# Designing an Antibody Against a CATRA System-Associated Protein

The starting design is an antibody Fv whose loops rest on an acidic, largely helical surface of the target, a CATRA system-associated protein from Nonomuraea.

Starting design: VH: QVQLVQSGGEVKKPGASVKVSCKASGYTFTDYAISWVRQAPGQGLEWMGWILPRRDYAKYAQKVQGRVSMTIDTHTSTANMELRSLRSDDTAVYYCAKSQGKGFLPRSARSMAVWGQGTTVTVSS VL: DVVMTQSPLSLPVTLGQPASISCRSSQSVLRISGITYLSWFQQRPGQSPRRLIYKASNRDSGVPDRFSGSGSGTDFTLKISRVEAEDVGVYYCMQGYSSSPTFGGGTKVEIK

Target: MDSFDQTSGEVPALDAEATADALDVLEDLPEWELVPARWERVRDILDSLEAALRTRDPEAAREAIADLELSGPVRVTRIGTKPTVPEPEEVRDRRNRLVFSLGGDTLSDQEKDHEQPDPD

The predicted pose of the binder on its target:
């Protein structure tokens, strides 16, 4: 929840829809099992997302969110399957910082703020 | 005005392929995901996949994985779905649908806010 | 896959009376963002599906206010406060919680 979305004098780094998309994919990470190289890519994507938020670059942030969504587990028919592992601690730490940055602990509170209507 | 206009109906034999086109207008085509949904006669709706035009990336339903290809032509604002190795149980009306949110994200494709008119594909020997 | 179960399968209604359609998901479709990824669609005879409700309770533009959606978690309801002849058709719920959307089996509304 971005309480600042209600003030006309401050521009948030992400709109409400993109913030929700980020939180949704971050919520999925603890359930993923990926080969270690894919987790390294996920870590780099999370760093890119943090950087985009810090510099208030909404297009870079949306790109990072999309990259993250596309890095999830895939249906695999591969020659030579490598072992998968759950979320590493360094990824979890980044996820926790991002969830806090995007809305903190607002999940326990009444979040009735409307998302903006879809653009058409 | 947002519109999705699909190609005409087709009759195919088992083992053939079909390509259904979905031409979009009235919005920035590359900003929104396109989903494909089919409906066999007298049956419910079955999601087949979605495609993200900005990423040229598609995800397919497991049931049709390996037989379906979804592609994008940005010059003509057209999404295409090709289904290969047709079987009689592929007889259905095939729909395309546009996402509601700006949609390089898979969750946006779930909205299916605007639908094409449908394309009837009949597979018979 | 998230399984969506609708009831009833067939719903004969009297014009001007209320109608209620149930949809249940095999798991919660509520995200930590607070968004419930549940949509309702109407398909009139011979027509393409039309979205009525998104995010469980939001009506699309142009949808009459006699349609309302409610529910959370796994249990959802579409209500028609006073059924009109044009409401005949099949209604589907759909979850958008996962990246592989799934539809309920449909509820056929018809005038008795």
């Amino acid at each position: 929840m971005d309480s600042f979305d209600q003030t006309s004098g401050e521009v948030p780094a992400l709109d409400a829809e993109a913030t929700a998309d980020a939180l949704d994919v971050l919520e999925d990470l603890p359930e993923w099992e990926l080969v270690p190289a894919r987790w390294e890519r996920v870590r780099d994507i999370l760093d890119s997302l943090e950087a985009a938020l810090r510099t208030r670059d909404p297009e870079a942030a949306r790109e990072a969110i999309a990259d993250l969504e596309l890095s999830g587990p895939v249906r695999v028919t591969r020659i030579g399957t490598k072992p998968t592992v759950p979320e590493p601690e360094e990824v979890r730490d980044r996820r926790n910082r991002l969830v806090f940055s995007l809305g903190g602990d607002t999940l326990s509170d009444q979040e009735k703020d409307h998302e903006q209507p879809d653009p058409d | 005005q947002v519109q999705l206009v699909q190609s005409g109906g087709e009759v195919k034999k088992p083992g053939a392929s079909v390509k259904v086109s979905c031409k979009a207008s009235g919005y920035t085509f590359t900003d929104y995901a396109i989903s494909w949904v089919r409906q066999a006669p007298g049956q419910g709706l079955e999601w087949m996949g979605w495609i993200l035009p900005r990423r040229d990336y598609a995800k397919y339903a497991q049931k049709v994985q390996g037989r379906v290809s979804m592609t994008i032509d940005t010059h003509t604002s057209t999404a295409n779905m090709e289904l290969r190795s047709l079987r009689s149980d592929d007889t259905a009306v095939y729909y395309c649908a546009k996402s509601q949110g700006k949609g390089f994200l898979p969750r946006s494709a779930r909205s299916m806010a605007v639908w094409g008119q449908g394309t009837t594909v009949t597979v018979s020997s | 896959d998230v399984v969506m179960t609708q009831s009833p399968l067939s719903l004969p209604v009297t014009l001007g009376q209320p109608a209620s359609i149930s949809c249940r998901s095999s798991q919660s479709v509520l995200r930590i963002s607070g968004i419930t990824y549940l949509s309702w669609f109407q398909q009139r005879p011979g027509q393409s599906p039309r979205r009525l409700i998104y995010k469980a309770s939001n009506r699309d533009s142009g949808v009459p206010d006699r349609f309302s959606g409610s529910g959370s978690g796994t249990d959802f309801t579409l209500k028609i406060s006073r059924v009109e002849a044009e409401d005949v058709g099949v209604y589907y719920c759909m979850q958008g919680y996962s990246s592989s959307p799934t539809f309920g089996g449909g509820t056929k509304v018809e005038i008795k």

Numbering runs sequentially along each chain. Antibody residues are marked heavy or light, and all others belong to the target.

Light Arg31 forms salt bridges with target Glu27 and Asp28, while light Ser33 and Tyr37 hydrogen-bond to target Asp24. Heavy Arg55 pairs with target Glu63 and Asp67, and the CDR-H3 loop reaches both patches. All structures and binding effects described here come from a model, so experiments might show something different.

## Round 1

Q: Heavy Lys98, in CDR-H3, forms a salt bridge with Asp120 at the target's C-terminus. What does heavy K98H do?

A: Predicted affinity is about the same, and the substitution is not kept. The histidine makes no lasting contact, and the antibody shifts on the target. A salt bridge to a probably flexible tail seems to be worth little.

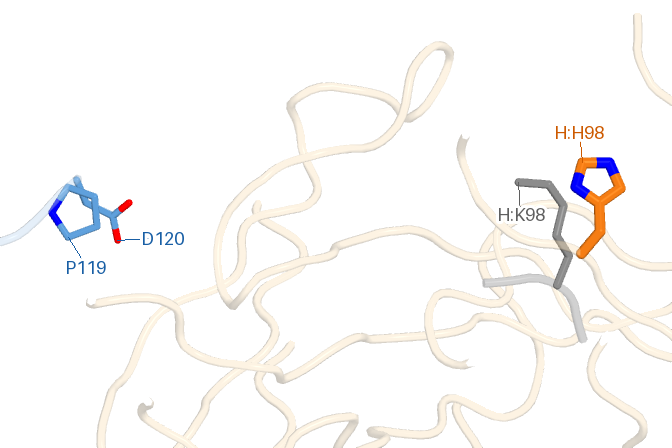
Heavy K98H with target Pro119 and Asp120, showing the old side chain in gray, the new one in orange and target residues in blue. Each close-up shows one of several predicted models, with close polar atoms joined by dashes; some don't hold up in repeat predictions, and the text doesn't count them.

## Round 2

Q: In CDR-H2, heavy Leu52 grazes target Leu70, and heavy Lys59 has no consistent partner. How do heavy L52H and K59Y fare together?

A: The pair ranks higher and becomes the best design so far. Heavy His52 has no stable contact, while heavy Tyr59 brushes target Arg75. As the antibody moves, the backbone of heavy Lys102 gains a hydrogen bond to target Glu17, heavy Leu105 leaves target Ala66, and heavy Arg107 loses its salt bridge to target Asp24. Tyrosine may suit a neighboring arginine better than a like-charged lysine does, though neither substitution is tested alone.

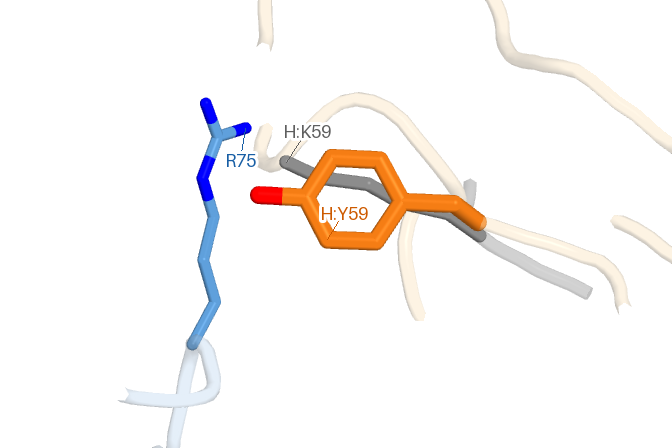
Heavy K59Y with target Arg75.

## Round 3

Q: In CDR-L1, light Leu30 skims target Glu27, and light Tyr37 packs against and hydrogen-bonds to target Asp24. Light Tyr54, in the framework, has no regular contact. What follows from light L30I, Y37F and Y54D?

A: This variant is expected to be a weaker binder and is dropped. The binding position shifts, and light Phe37 still lies against target Asp24 but cannot form the hydrogen bond. Contacts at the other positions are unchanged. The missing hydroxyl is a plausible cause, as is adding negative charge against an acidic target.

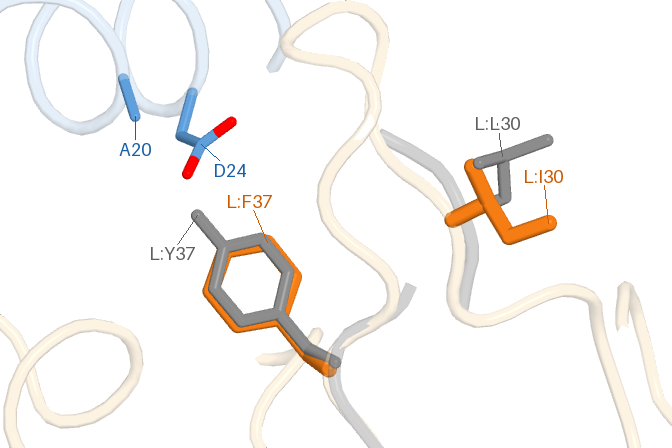
Light Y37F and L30I with target Ala20 and Asp24.

## Round 4

Q: In CDR-H3, heavy Arg107 rests on target Asp24 and pairs with target Asp28. Neither heavy Pro106 nor light Ser99, in CDR-L3, currently holds a contact. What happens with heavy P106F, heavy R107S and light S99R?

A: The combination is computed to be favorable and is carried forward. In an altered pose, heavy Ser107 hydrogen-bonds to target Asp21, heavy Phe106 grazes target Glu69, and light Arg99 just reaches target Trp32, Gly72 and Pro73. A better-seated loop may outweigh the lost salt bridge, but these modest contacts do not clearly explain the gain.

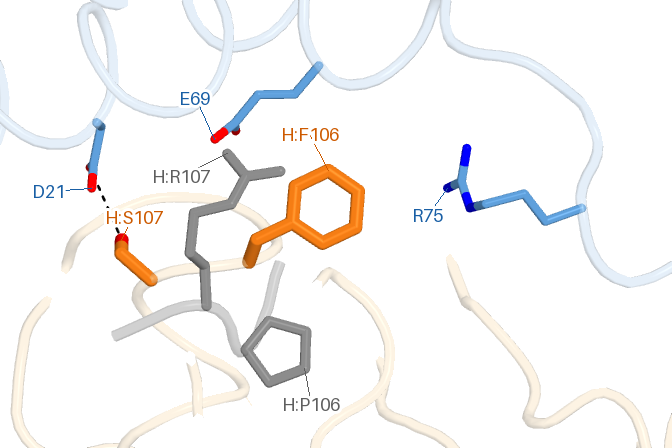
Heavy R107S and P106F with target Asp21, Glu69 and Arg75, the old binder overlaid on the new pose.

## Round 5

Q: Heavy Leu105, in CDR-H3, now sits against target Glu69. What is the effect of heavy L105F?

A: Predicted affinity is higher, making this the best design so far. Heavy Phe105 keeps the packing, and its backbone hydrogen-bonds to target Glu69. Such a bond does not require phenylalanine, so the likelier advantage is a broad, rigid ring that fits this surface better.

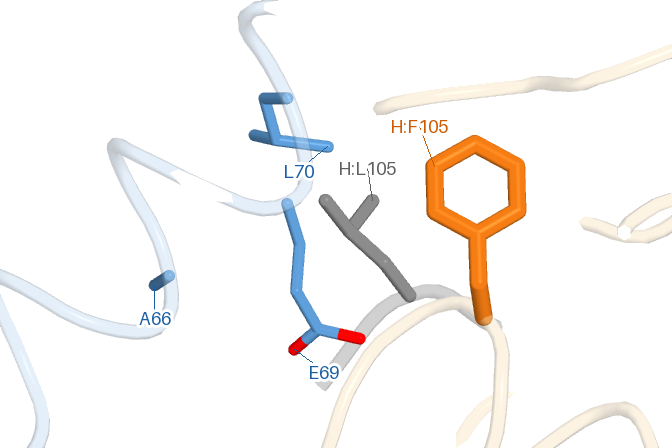
Heavy L105F with target Ala66, Glu69 and Leu70.

## Round 6

Q: Heavy Tyr59 now packs against and hydrogen-bonds to target Arg75, while heavy Phe105 holds target Glu69. How do heavy Y59P and F105M compare?

A: The variant scores far below the best design so far and is discarded. Heavy Pro59 hardly reaches target Arg75, and heavy Met105 meets target Glu69 without the backbone hydrogen bond. The antibody shifts, bringing heavy Phe106 onto target Asp28 but separating heavy Arg55 from target Asp67. Losing the aromatic rings probably loosens the fit, and proline may also distort the backbone.

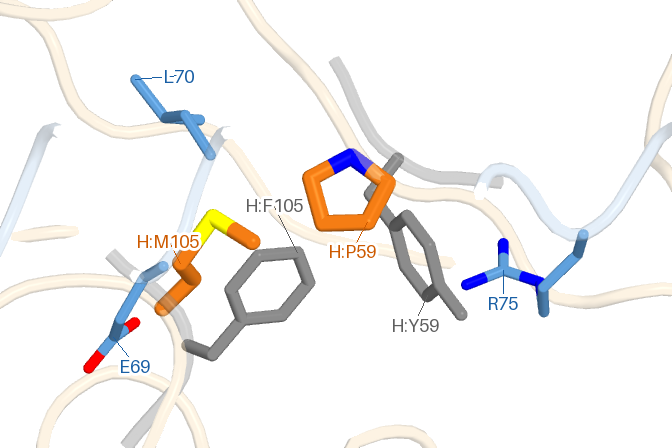
Heavy F105M and Y59P with target Glu69, Leu70 and Arg75.

## Round 7

Q: Heavy Arg55, in CDR-H2, forms salt bridges with target Glu63 and Asp67 and leans on target Leu70. Where does heavy R55Y rank?

A: It ranks lower, so arginine stays. The tyrosine packs against target Ala66 instead. Heavy Phe104 and light Ser33 lose backbone hydrogen bonds, although heavy Arg110 gains a salt bridge to target Asp24 and light Ile32 meets target Val99. The acidic patch appears to prefer a positive partner.

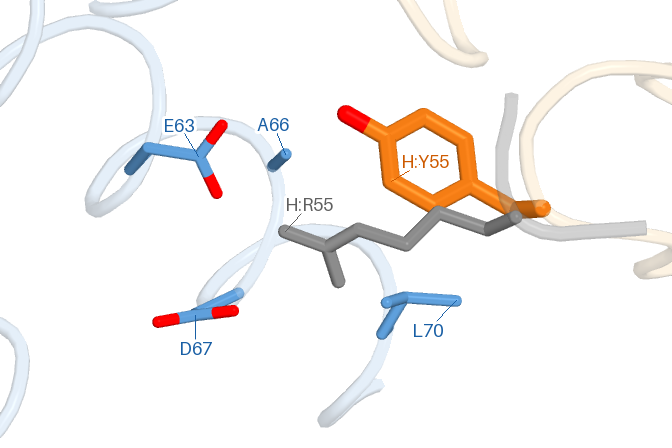
Heavy R55Y with target Glu63, Ala66, Asp67 and Leu70.

## Round 8

Q: Heavy Phe105 engages target Glu69. Light Ile32, in CDR-L1, nestles against target Leu23 and Glu27, with a backbone hydrogen bond to the latter. What comes of heavy F105L with light I32L?

A: The pair is computed to be unfavorable and is set aside. Heavy Leu105 retains the packing and the backbone bond. Light Leu32 keeps its hold on target Glu27 but trades target Leu23 for Val99. Undoing round 5 could account for the decline, so the share due to light I32L is uncertain.

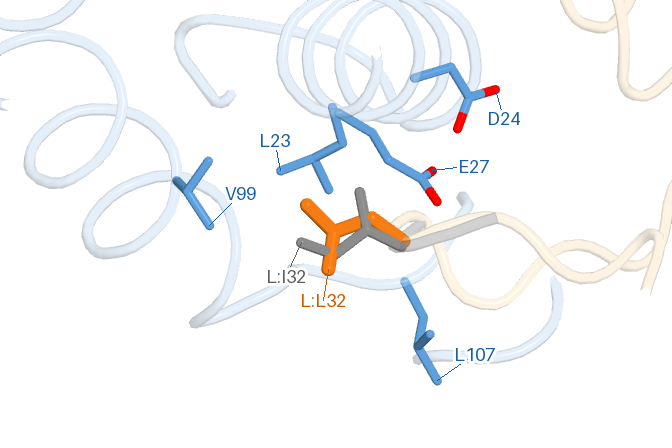
Light I32L with target Leu23, Asp24, Glu27, Val99 and Leu107.

## Round 9

Q: Light Ser33, in CDR-L1, touches target Ala20 and Leu23 and hydrogen-bonds to target Asp24 through side chain and backbone. What does light S33A change?

A: Predicted affinity is lower, and serine is retained. Alanine preserves the packing but loses the hydrogen bonds. New contacts from heavy Phe106 to target Asp28 and from light Ile32 to target Val99 do not compensate, suggesting that the hydroxyl helps anchor the loop.

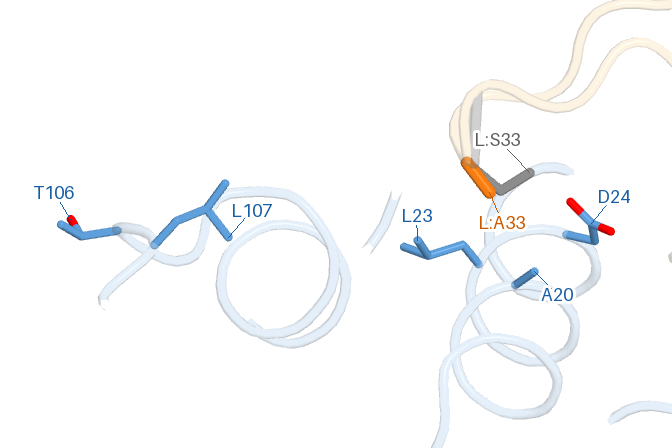
Light S33A with target Ala20, Leu23, Asp24, Thr106 and Leu107.

## Round 10

Q: Light Tyr97, in CDR-L3, makes glancing contact with target Glu27. How does light Y97R fare?

A: It scores about level with the best design so far and is not adopted. The arginine forms a salt bridge with target Glu27. Because light Arg31 already pairs there, the extra charge may only repay the cost of shedding water.

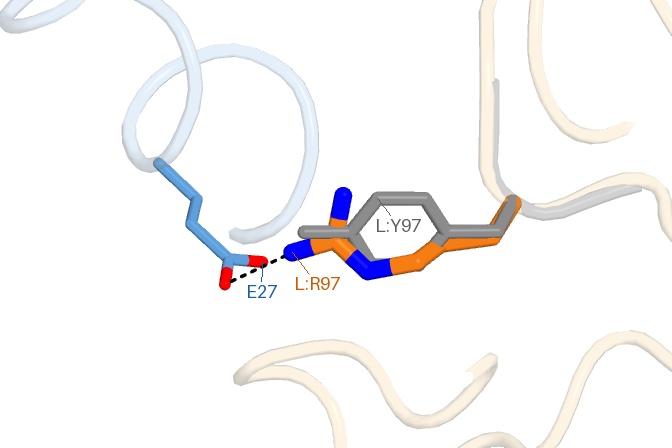
Light Y97R with target Glu27.

## Round 11

Q: Heavy Arg55 bridges to target Glu63 and Asp67 and lies against target Leu70. What results from heavy R55K?

A: Expected binding is essentially unchanged, and the design keeps arginine. Lysine reproduces the salt bridges and the packing. Taken with round 7, this suggests that a long, positive side chain matters more than arginine's particular shape.

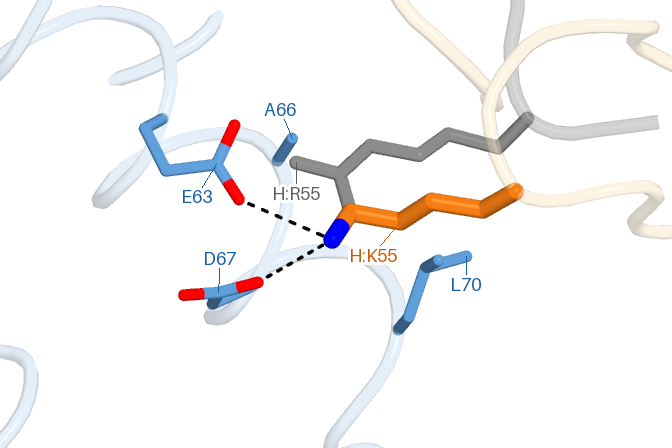
Heavy R55K with target Glu63, Ala66, Asp67 and Leu70.

## Round 12

Q: Light Arg31, in CDR-L1, pairs with target Glu27 and Asp28, covers target Asp24 and hydrogen-bonds to its backbone. Heavy Phe105 rests on target Glu69. What happens with heavy F105G and light R31I?

A: The variant ranks far lower and is rejected. The model cannot place it reliably on the target, so its contacts are unknown. Removing a ring from one patch and a charge from the other plausibly undermines both, but their effects cannot be separated here.

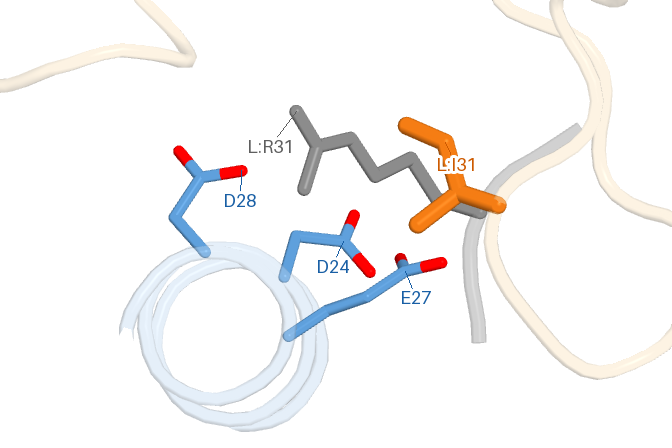
Light R31I with target Asp24, Glu27 and Asp28, the variant overlaid on the earlier design's pose.

## Round 13

Q: Heavy Tyr59 holds target Arg75, and light Ile32 contacts target Leu23 and Glu27. What is the result of heavy Y59K with light I32L?

A: A weaker binder is expected, and neither substitution is kept. Heavy Lys59 loses target Arg75, and light Leu32 loses target Leu23. In the shifted pose, light Lys55 pairs with target Glu115, while light Ser33 gives up its backbone bond to target Asp24. Charge repulsion from target Arg75 and poorer packing by the leucine could each contribute.

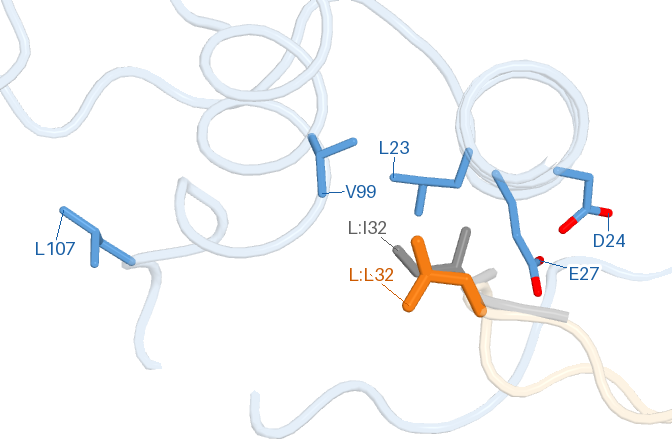
Light I32L with target Leu23, Asp24, Glu27, Val99 and Leu107.

## Round 14

Q: Light Arg31 sits among target Asp24, Glu27 and Asp28. What does light R31W do?

A: Predicted affinity is far lower, so arginine remains. No dependable binding arrangement emerges. This lone substitution shows how much the position matters in the model, probably because a bulky, neutral ring cannot replace arginine's salt bridges.

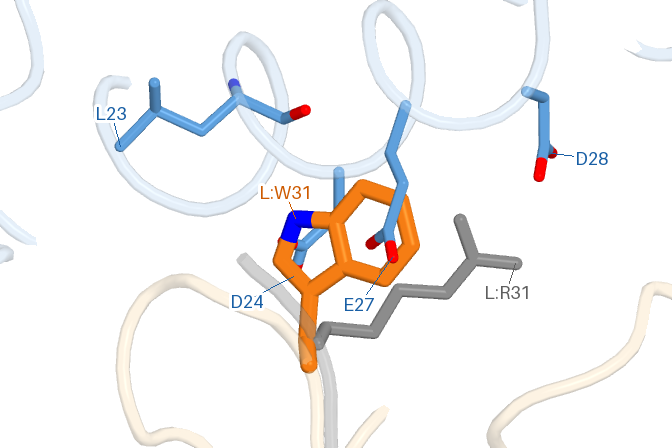
Light R31W with target Leu23, Asp24, Glu27 and Asp28, the variant overlaid on the earlier design's pose.

## The final design

The best design overall comes from round 5 and ranks far higher than the start, with a confidently predicted interface. It carries heavy L52H, K59Y, L105F, P106F and R107S, plus light S99R.

Final design: VH: QVQLVQSGGEVKKPGASVKVSCKASGYTFTDYAISWVRQAPGQGLEWMGWIHPRRDYAYYAQKVQGRVSMTIDTHTSTANMELRSLRSDDTAVYYCAKSQGKGFFFSSARSMAVWGQGTTVTVSS VL: DVVMTQSPLSLPVTLGQPASISCRSSQSVLRISGITYLSWFQQRPGQSPRRLIYKASNRDSGVPDRFSGSGSGTDFTLKISRVEAEDVGVYYCMQGYSRSPTFGGGTKVEIK

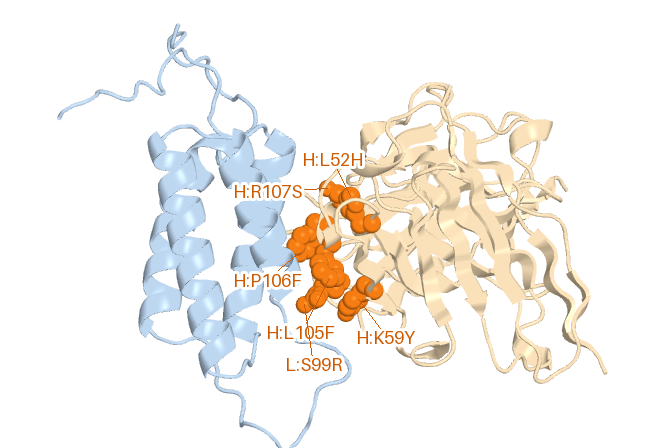
The whole final complex, with the target in pale blue, the binder in pale orange and side chains that differ from the start as orange spheres.

## What this target wants from a binder

The predictions favor well-placed positive charge: arginine at light 31 for target Glu27 and Asp28, and arginine or lysine at heavy 55 for target Glu63 and Asp67. They also favor hydroxyls facing target Asp24, from light Ser33 and, less certainly, light Tyr37.

For packing, phenylalanine at heavy 105 against target Glu69 has the clearest support. Heavy Tyr59 on target Arg75, heavy Phe106 on target Asp24 and Val25, and light Ile32 on target Leu23 also look useful, though each is changed only alongside other positions.

Salt bridges to the target's tail or to an already paired acid bring little predicted benefit. The changes to avoid are neutral replacements at light 31 or heavy 55, loss of the hydroxyl at light 33, and smaller, nonaromatic side chains at heavy 105.